# Mutating a minibinder against PqqD

The target is the pyrroloquinoline quinone biosynthesis peptide chaperone PqqD, from Pseudomonadota.

Target sequence: MTSPTLPTPEHRYVINPLFLFRWEASQNAHVLLYPEGVVKLNASAASILKLCNGTYNVTQMVDHLSERYDGSPRELIGQSLIKFLEAADAKGWINAVA

Starting minibinder: MVEELRRLERAVKRIFRPIWRGLLRAIRRLERSMEREGATPESERTLENLYRLAYVIQSTNSAILSEIRRARRRAEAAAQ

In silico complex, binder last:
């Protein structure tokens, strides 16, 4: 684990390959399934994790989320995204990639 | 006893991790094939069975680790 750093606009993320991200009908939610457990995700977390496929940097994620949540200020969406990415990285759910 | 249980916990993790990785690789390979070539009732059924297997593996691994951790906590308490 590297020291915690805030996501930068150029960072891209992938879901940790040990996690299976999928919709779980029995929980009416997306989940992260891994060998030791299951994490139930709220709608916002799921929306962000759908973008964690190595394609989008943080700026591009804000763009996609702003389009989806067009009633929210872009700055607020960006702050929430950065907070989520930092927490998810710390929990080992996602990894930063070049 | 505490140290023995710690070693067992590590051994279980070491066993289940490659099994899990292998299963996820199989799932992802099938998903890519279905996306590229189109899904069929057979491929959809296979994928559902692989997901079900993933839940079985996760629940088994979790149950084993839970019991080892419980035993370790008791051994720690007895050593106080």
């Amino acid at each position: 684990m590297t020291s915690p750093t805030l996501p930068t606009p150029e960072h891209r993320y992938v879901i940790n390959p040990l996690f299976l991200f999928r919709w779980e009908a029995s929980q009416n939610a997306h989940v992260l399934l891994y060998p030791e457990g299951v994490v139930k995700l709220n709608a916002s977390a799921a929306s962000i994790l759908k973008l964690c496929n190595g394609t989008y940097n943080v700026t591009q994620m804000v763009d996609h989320l702003s389009e989806r949540y067009d009633g929210s200020p872009r700055e607020l969406i960006g702050q929430s995204l950065i907070k989520f990415l930092e927490a998810a990285d710390a929990k080992g759910w996602i990894n930063a990639v070049a | 006893m505490v140290e023995e249980l710690r070693r067992l916990e590590r051994a279980v993790k070491r066993i289940f991790r490659p099994i899990w990785r292998g299963l996820l690789r199989a799932i992802r390979r099938l998903e890519r094939s279905m996306e590229r070539e189109g899904a069929t009732p057979e491929s959809e059924r296979t994928l559902e069975n692989l997901y079900r297997l993933a839940y079985v593996i996760q629940s088994t691994n979790s149950a084993i680790l839970s019991e080892i951790r419980r035993a370790r906590r008791r051994a720690e308490a007895a050593a106080q």

All structures and outcomes here are computed predictions, and none comes from an experiment.

## Round 1: R28->I/Q58->N

Problem: What is the predicted verdict on the binder mutations R28->I/Q58->N?

Solution: Detrimental, so the starting design remains the parent sequence. R28, in binder helix 1, hydrogen-bonds to the backbone of target P17 and F19, which an isoleucine side chain cannot do. In helix 2, N58 trades glutamine's contact with target P35 for backbone hydrogen bonds to target Y34 and G37. Binder K13 and R69 also lose their salt bridges to target E36. Either mutation could be responsible.

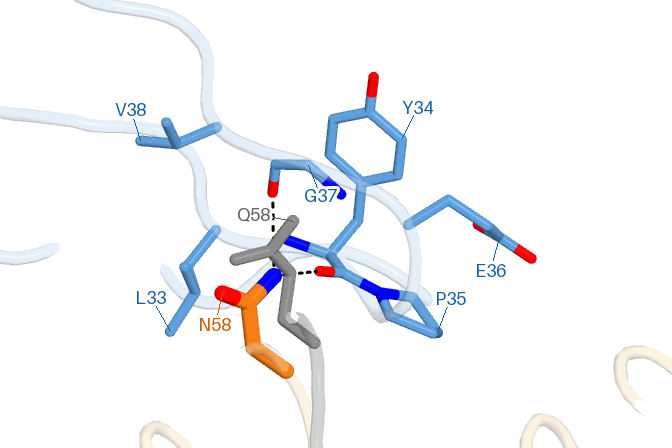
Q58->N beside target L33 through V38, with the old side chain gray, the new one orange and target residues blue. In every panel, a dashed line is a polar contact in that particular model; the text counts only contacts that most of the models share.

## Round 2: Y55->F/Q58->N

Problem: Describe how the Y55->F/Q58->N variant is predicted to bind compared with the parent sequence.

Solution: It is predicted to bind more weakly and is dropped. Y55, in helix 2, hydrogen-bonds to target E24 and rests against target L33. Phenylalanine lacks the hydroxyl and holds neither contact. N58 again reaches the target backbone, and the salt bridges to target E36 again disappear, so the missing hydroxyl is only one possible cause.

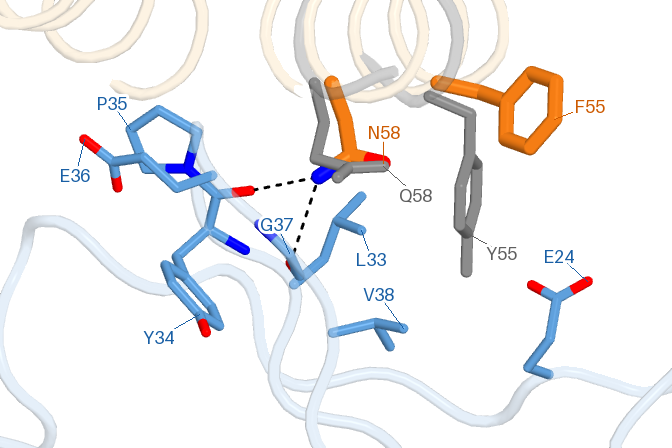
Y55->F/Q58->N with target E24 and L33 through V38.

## Round 3: Y51->R

Problem: Which direction does the predicted affinity move with Y51->R?

Solution: Downward, and the parent sequence stays. Y51, in helix 2, lies against L20 and R22 on a target strand. Arginine gives up the contact with target L20 and brings a positive charge close to target R22. Repulsion and lost hydrophobic contact probably both contribute.

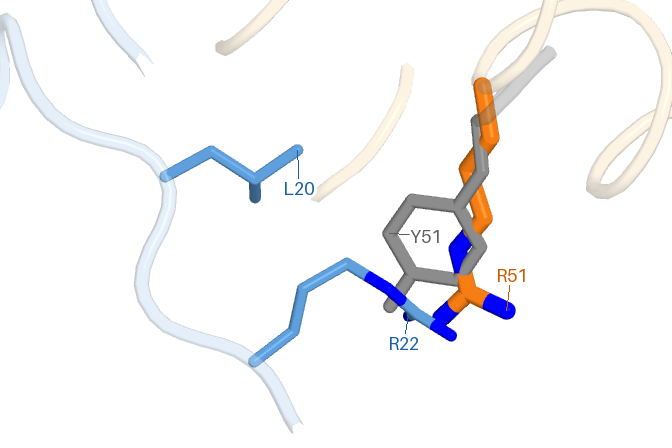
Y51->R with target L20 and R22.

## Round 4: G22->R/L24->W

Problem: Would G22->R/L24->W be expected to hurt the binder's grip?

Solution: No, it is predicted to improve it, and this variant becomes the parent sequence. In helix 1, L24 touches target L18, whereas W24 lies against target P17 and L20 and takes over binder R28's hydrogen bonds to the backbone of target P17 and F19. Binder position 22 has no steady target contact either way, though replacing glycine may steady the helix. The credit cannot be divided.

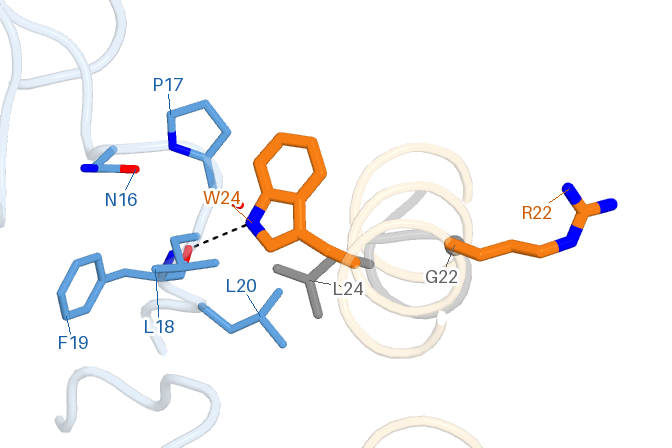
G22->R/L24->W with target N16 through L20.

## Round 5: Y51->L

Problem: Does Y51->L weaken the modelled interaction?

Solution: Yes, greatly, and it is discarded. In the parent sequence, the tyrosine spans target L20, R22 and L33. With leucine, the binder cannot be placed reliably, so there are no new contacts to read. Since arginine also fares poorly here, the site seems to favor a broad aromatic ring, and hydrophobicity alone is not enough.

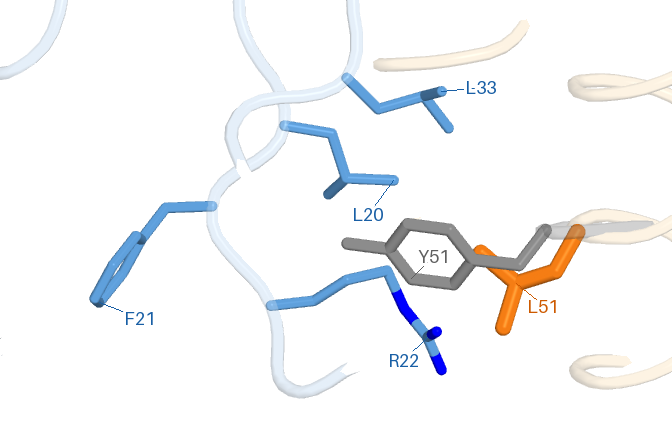
Y51->L with target L20, F21, R22 and L33.

## Round 6: I15->P/W24->L

Problem: What is the predicted verdict on I15->P/W24->L?

Solution: Strongly detrimental, so neither mutation is kept. L24 touches target L18, F19 and L20, and binder R28 recovers the backbone hydrogen bonds that W24 makes in the parent sequence. Meanwhile, binder Q58 and L65 slip away from target E36. Binder position 15 has no steady target contact, but proline lacks a backbone NH and may distort helix 1. That explanation is plausible but is not tested separately.

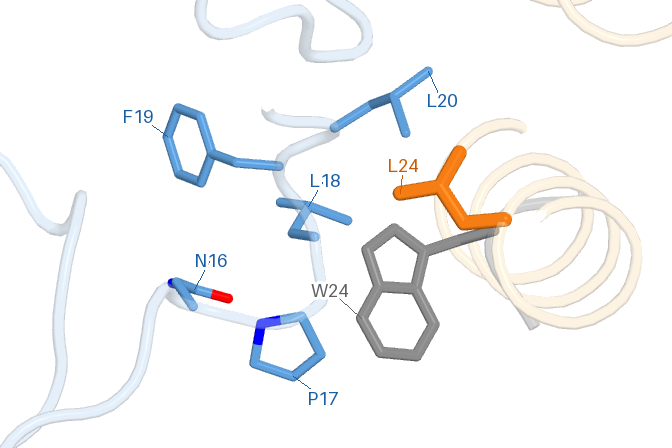
W24->L with target N16 through L20.

## Round 7: Q58->H/L65->I

Problem: Describe how the Q58->H/L65->I variant is predicted to bind compared with the parent sequence.

Solution: Its predicted binding is much weaker, and it is set aside. Histidine gains contact with target V38 and a hydrogen bond to the backbone of target G37, but loses glutamine's contacts with target P35 and E36. Further along helix 2, I65 no longer reaches target E36 as leucine does. Together they appear to loosen the hold on this target loop.

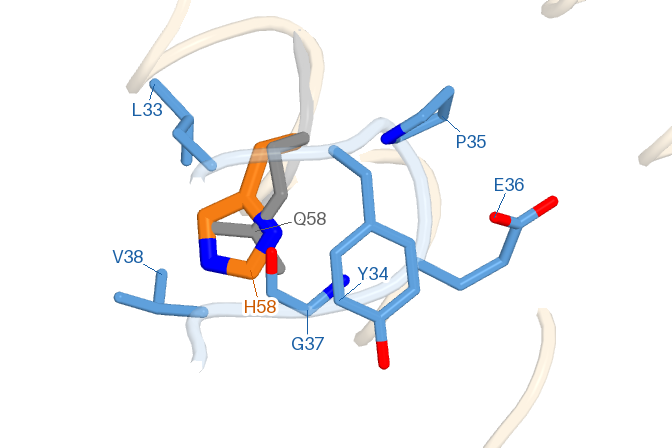
Q58->H with target L33 through V38.

## Round 8: W20->F

Problem: Which direction does the predicted affinity move with W20->F?

Solution: Sharply downward, so the parent sequence stands. W20, in helix 1, hydrogen-bonds to the backbone of target L18 and nestles among target L20, L33, Y34 and P35. Phenylalanine cannot donate that bond and here touches only target P35. Binder W24 also loses its bond to the backbone of target F19. In this sequence, the smaller ring apparently fails to settle into the hydrophobic patch.

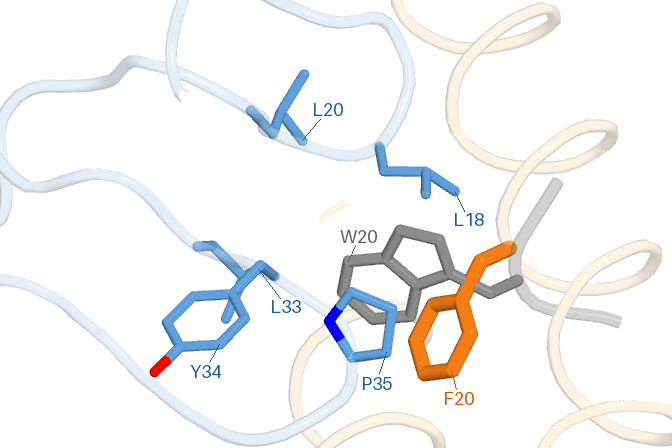
W20->F with target L18, L20, L33, Y34 and P35.

## Round 9: E48->P/N61->W

Problem: Would E48->P/N61->W be expected to hurt the binder's grip?

Solution: Yes, predicted binding weakens severely, and the pair is rejected. In the parent sequence, binder E48 forms a salt bridge with target R22, and binder N61 hydrogen-bonds to the backbone of target P35. The variant has no dependable bound arrangement. Proline removes a charge and may bend helix 2, while tryptophan may crowd the target loop. Either could account for the loss.

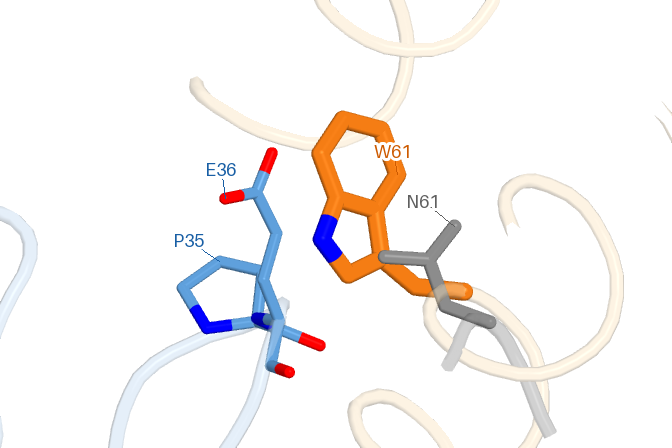
N61->W with target P35 and E36.

## Round 10: W24->A

Problem: Does W24->A weaken the modelled interaction?

Solution: No, the interaction is predicted to tighten, and this becomes the parent sequence. Alanine gives up tryptophan's backbone hydrogen bonds and its contact with target P17, but still touches target L20. Binder R28 now lies against target P17 and hydrogen-bonds to its backbone. The small side chain may leave room for the arginine, suggesting that tryptophan's bonds are replaceable.

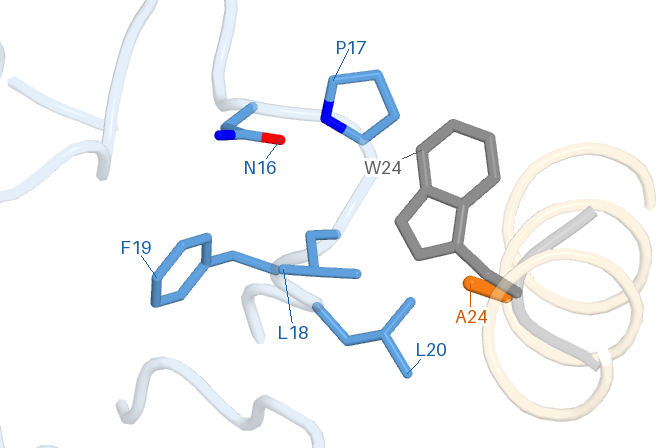
W24->A with target N16 through L20.

## Round 11: P41->E

Problem: What is the predicted verdict on P41->E?

Solution: Neutral, and it is not carried forward. Position 41, at the start of binder helix 2, makes no steady target contact as proline or glutamate. Binder Y55 picks up a contact with target V38, without evident benefit.

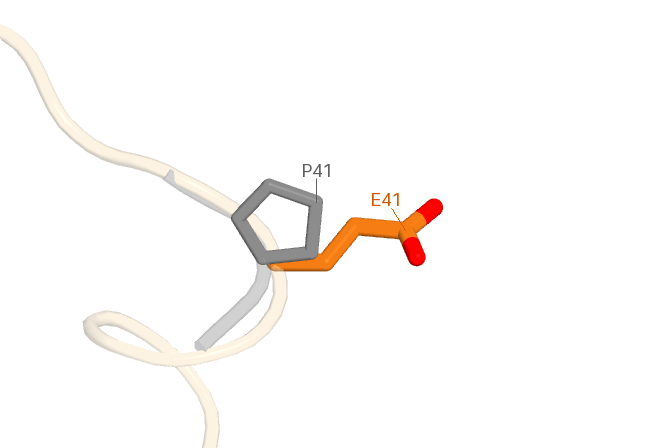
P41->E, with no target residue close enough to be drawn.

## Round 12: R21->I

Problem: Describe how the R21->I variant is predicted to bind compared with the parent sequence.

Solution: It is predicted to bind about as well, so R21 stays. Both side chains merely graze target L18 from helix 1, probably too lightly for the change from charged to hydrophobic to matter.

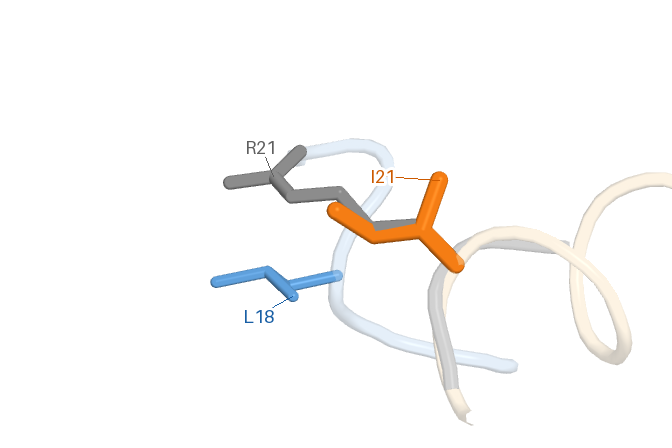
R21->I with target L18.

## Round 13: Q58->M

Problem: Which direction does the predicted affinity move with Q58->M?

Solution: Nowhere in particular, and Q58 is retained. Methionine keeps glutamine's contacts with target P35, E36 and G37 while exchanging target L33 for V38. A flexible side chain of similar length seems sufficient here, even without an amide.

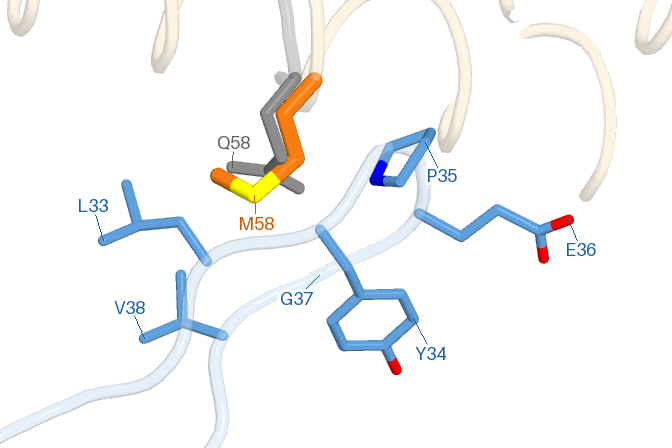
Q58->M with target L33 through V38.

## Round 14: R28->Y/Q58->N

Problem: Would R28->Y/Q58->N be expected to hurt the binder's grip?

Solution: Yes, predicted binding weakens, and the parent sequence is unchanged. Y28 abandons target P17 to touch target L20 and bond to the backbone of target F19. N58 bonds to the backbone of target Y34, P35 and G37, yet binder R69 loses its salt bridge to target E36. That loss accompanies every N58 variant, which casts suspicion on asparagine, although it is never tried alone.

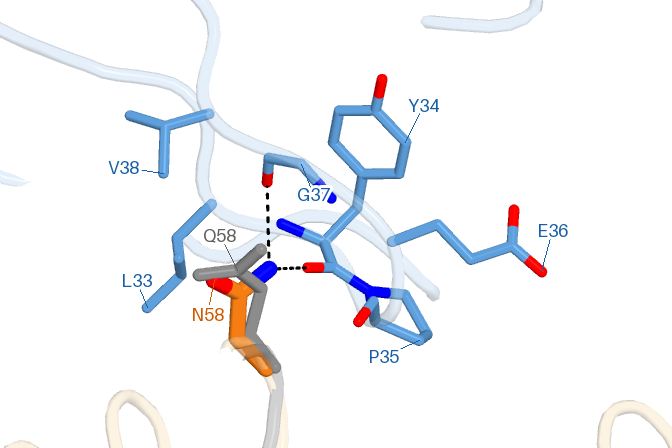
Q58->N with target L33 through V38.

## Round 15: W20->L/N61->R

Problem: Does W20->L/N61->R weaken the modelled interaction?

Solution: Yes, drastically, and it is dropped. The pair removes the binder's ring from the patch formed by target L18, L20, L33, Y34 and P35, and replaces the asparagine that bonds to the backbone of target P35. No trustworthy placement emerges, and this round alone cannot separate the two effects.

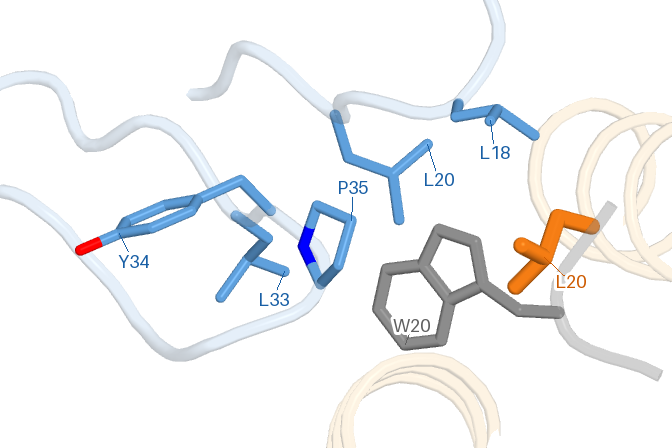
W20->L with target L18, L20, L33, Y34 and P35.

## Round 16: W20->L

Problem: What is the predicted verdict on W20->L by itself?

Solution: Strongly detrimental, so W20 stays. Even with binder N61 intact, the binder's position on the target is uncertain, showing that leucine is enough to cause a loss like the previous round's. It probably covers too little of the hydrophobic patch, and it cannot make tryptophan's hydrogen bond to the backbone of target L18.

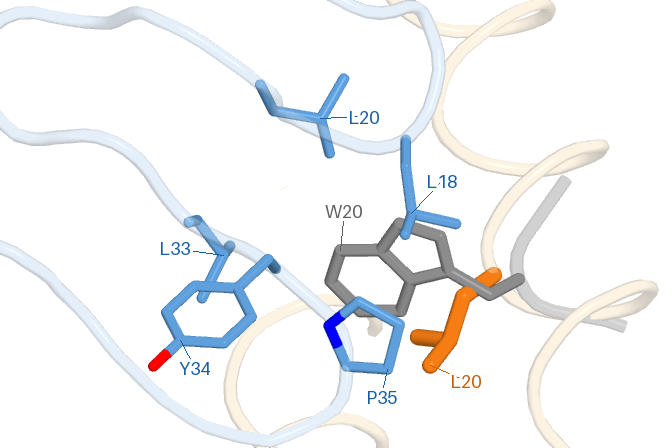
W20->L laid onto the earlier design's pose, with target L18, L20, L33, Y34 and P35.

## Round 17: I27->L/R28->K

Problem: Describe how the I27->L/R28->K variant is predicted to bind compared with the parent sequence.

Solution: It is predicted to bind far more weakly and is discarded. In helix 1, I27 sits against target L20, which L27 only brushes. K28 leaves target P17 for target L20 and the backbone of target F19. Binder F16 and Y55 gain contacts, but binder Q58 loses touch with target E36. Both mutations look conservative, so precise shape may matter here, though neither is isolated.

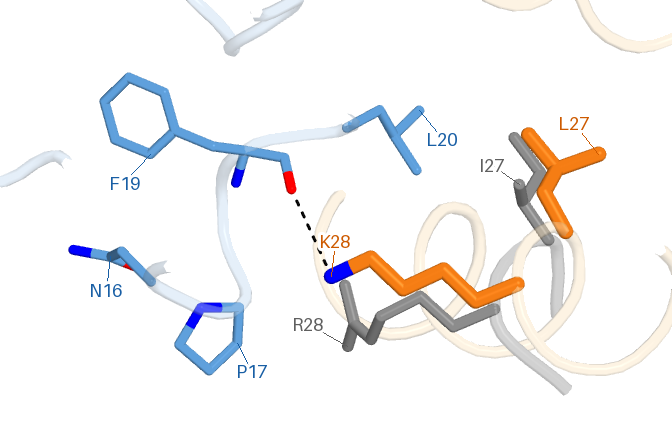
I27->L/R28->K with target N16, P17, F19 and L20.

## Round 18: W20->F/R25->D

Problem: Which direction does the predicted affinity move with W20->F/R25->D?

Solution: Upward, making this the parent sequence. F20 loses tryptophan's hydrogen bond but keeps its contacts with target L18, L20, L33, Y34 and P35. Binder R17 gains a salt bridge to target E36, binder R21 reaches target P17, and binder R28 adds a bond to the backbone of target F19. Position 25 in helix 1 has no steady target contact before or after.

The contrast with round 8 shows that phenylalanine's effect depends on its surroundings. A24 may let the ring seat more fully, or D25 may help organize nearby binder arginines. These variants cannot distinguish the possibilities.

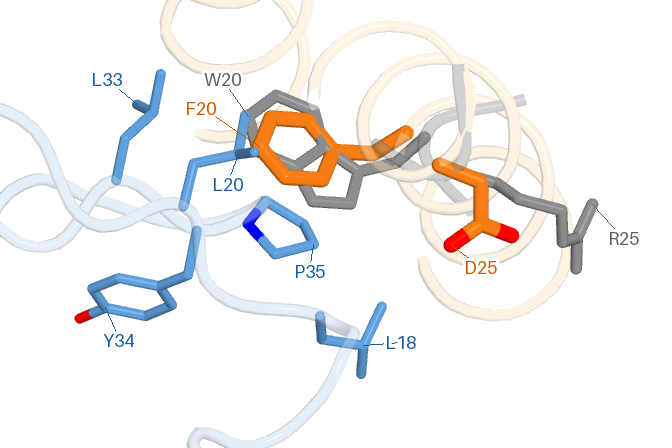
W20->F/R25->D with target L18, L20, L33, Y34 and P35.

## Round 19: F20->M

Problem: Would F20->M be expected to hurt the binder's grip?

Solution: Yes, predicted binding falls steeply, and F20 is kept. Phenylalanine covers target L18, L20, L33, Y34 and P35, whereas the methionine variant yields no convincing bound structure. Taken with the leucine result, this suggests that the patch needs a flat aromatic surface.

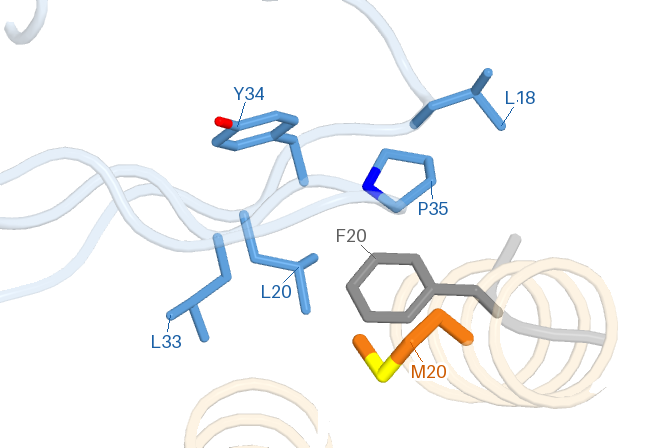
F20->M with target L18, L20, L33, Y34 and P35.

## The best design and what PqqD favors

The best design is the round 18 variant, which differs from the start by W20->F/G22->R/L24->A/R25->D. It is predicted to bind far better than the starting design, and its interface is modelled with confidence.

Final minibinder: MVEELRRLERAVKRIFRPIFRRLADAIRRLERSMEREGATPESERTLENLYRLAYVIQSTNSAILSEIRRARRRAEAAAQ

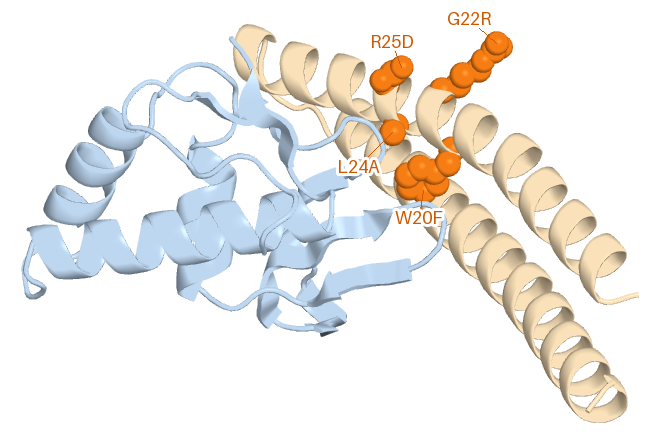
The final complex, with the target pale blue, the binder pale orange and side chains that differ from the start as orange spheres.

On binder helix 1, the predictions favor an aromatic ring at position 20 against target L18, L20, L33, Y34 and P35, with phenylalanine succeeding in the company of A24 and D25. They favor alanine at 24 and retaining I27, both against target L20, along with R28 for the backbone of target P17 and F19.

On helix 2, they favor Y51 against target L20 and R22, and Y55 with its hydroxyl bonded to target E24. Position 58 accepts glutamine or methionine. The best design also keeps N61 bonded to the backbone of target P35 and surrounds target E36 with binder L65, R17 and R69.

The predictions argue against leucine or methionine at binder position 20, and against leucine or arginine at 51. More tentatively, because these mutations come only in pairs, they discourage mid-helix prolines, replacing I27, R28, Y55, N61 or L65, and putting asparagine or histidine at 58.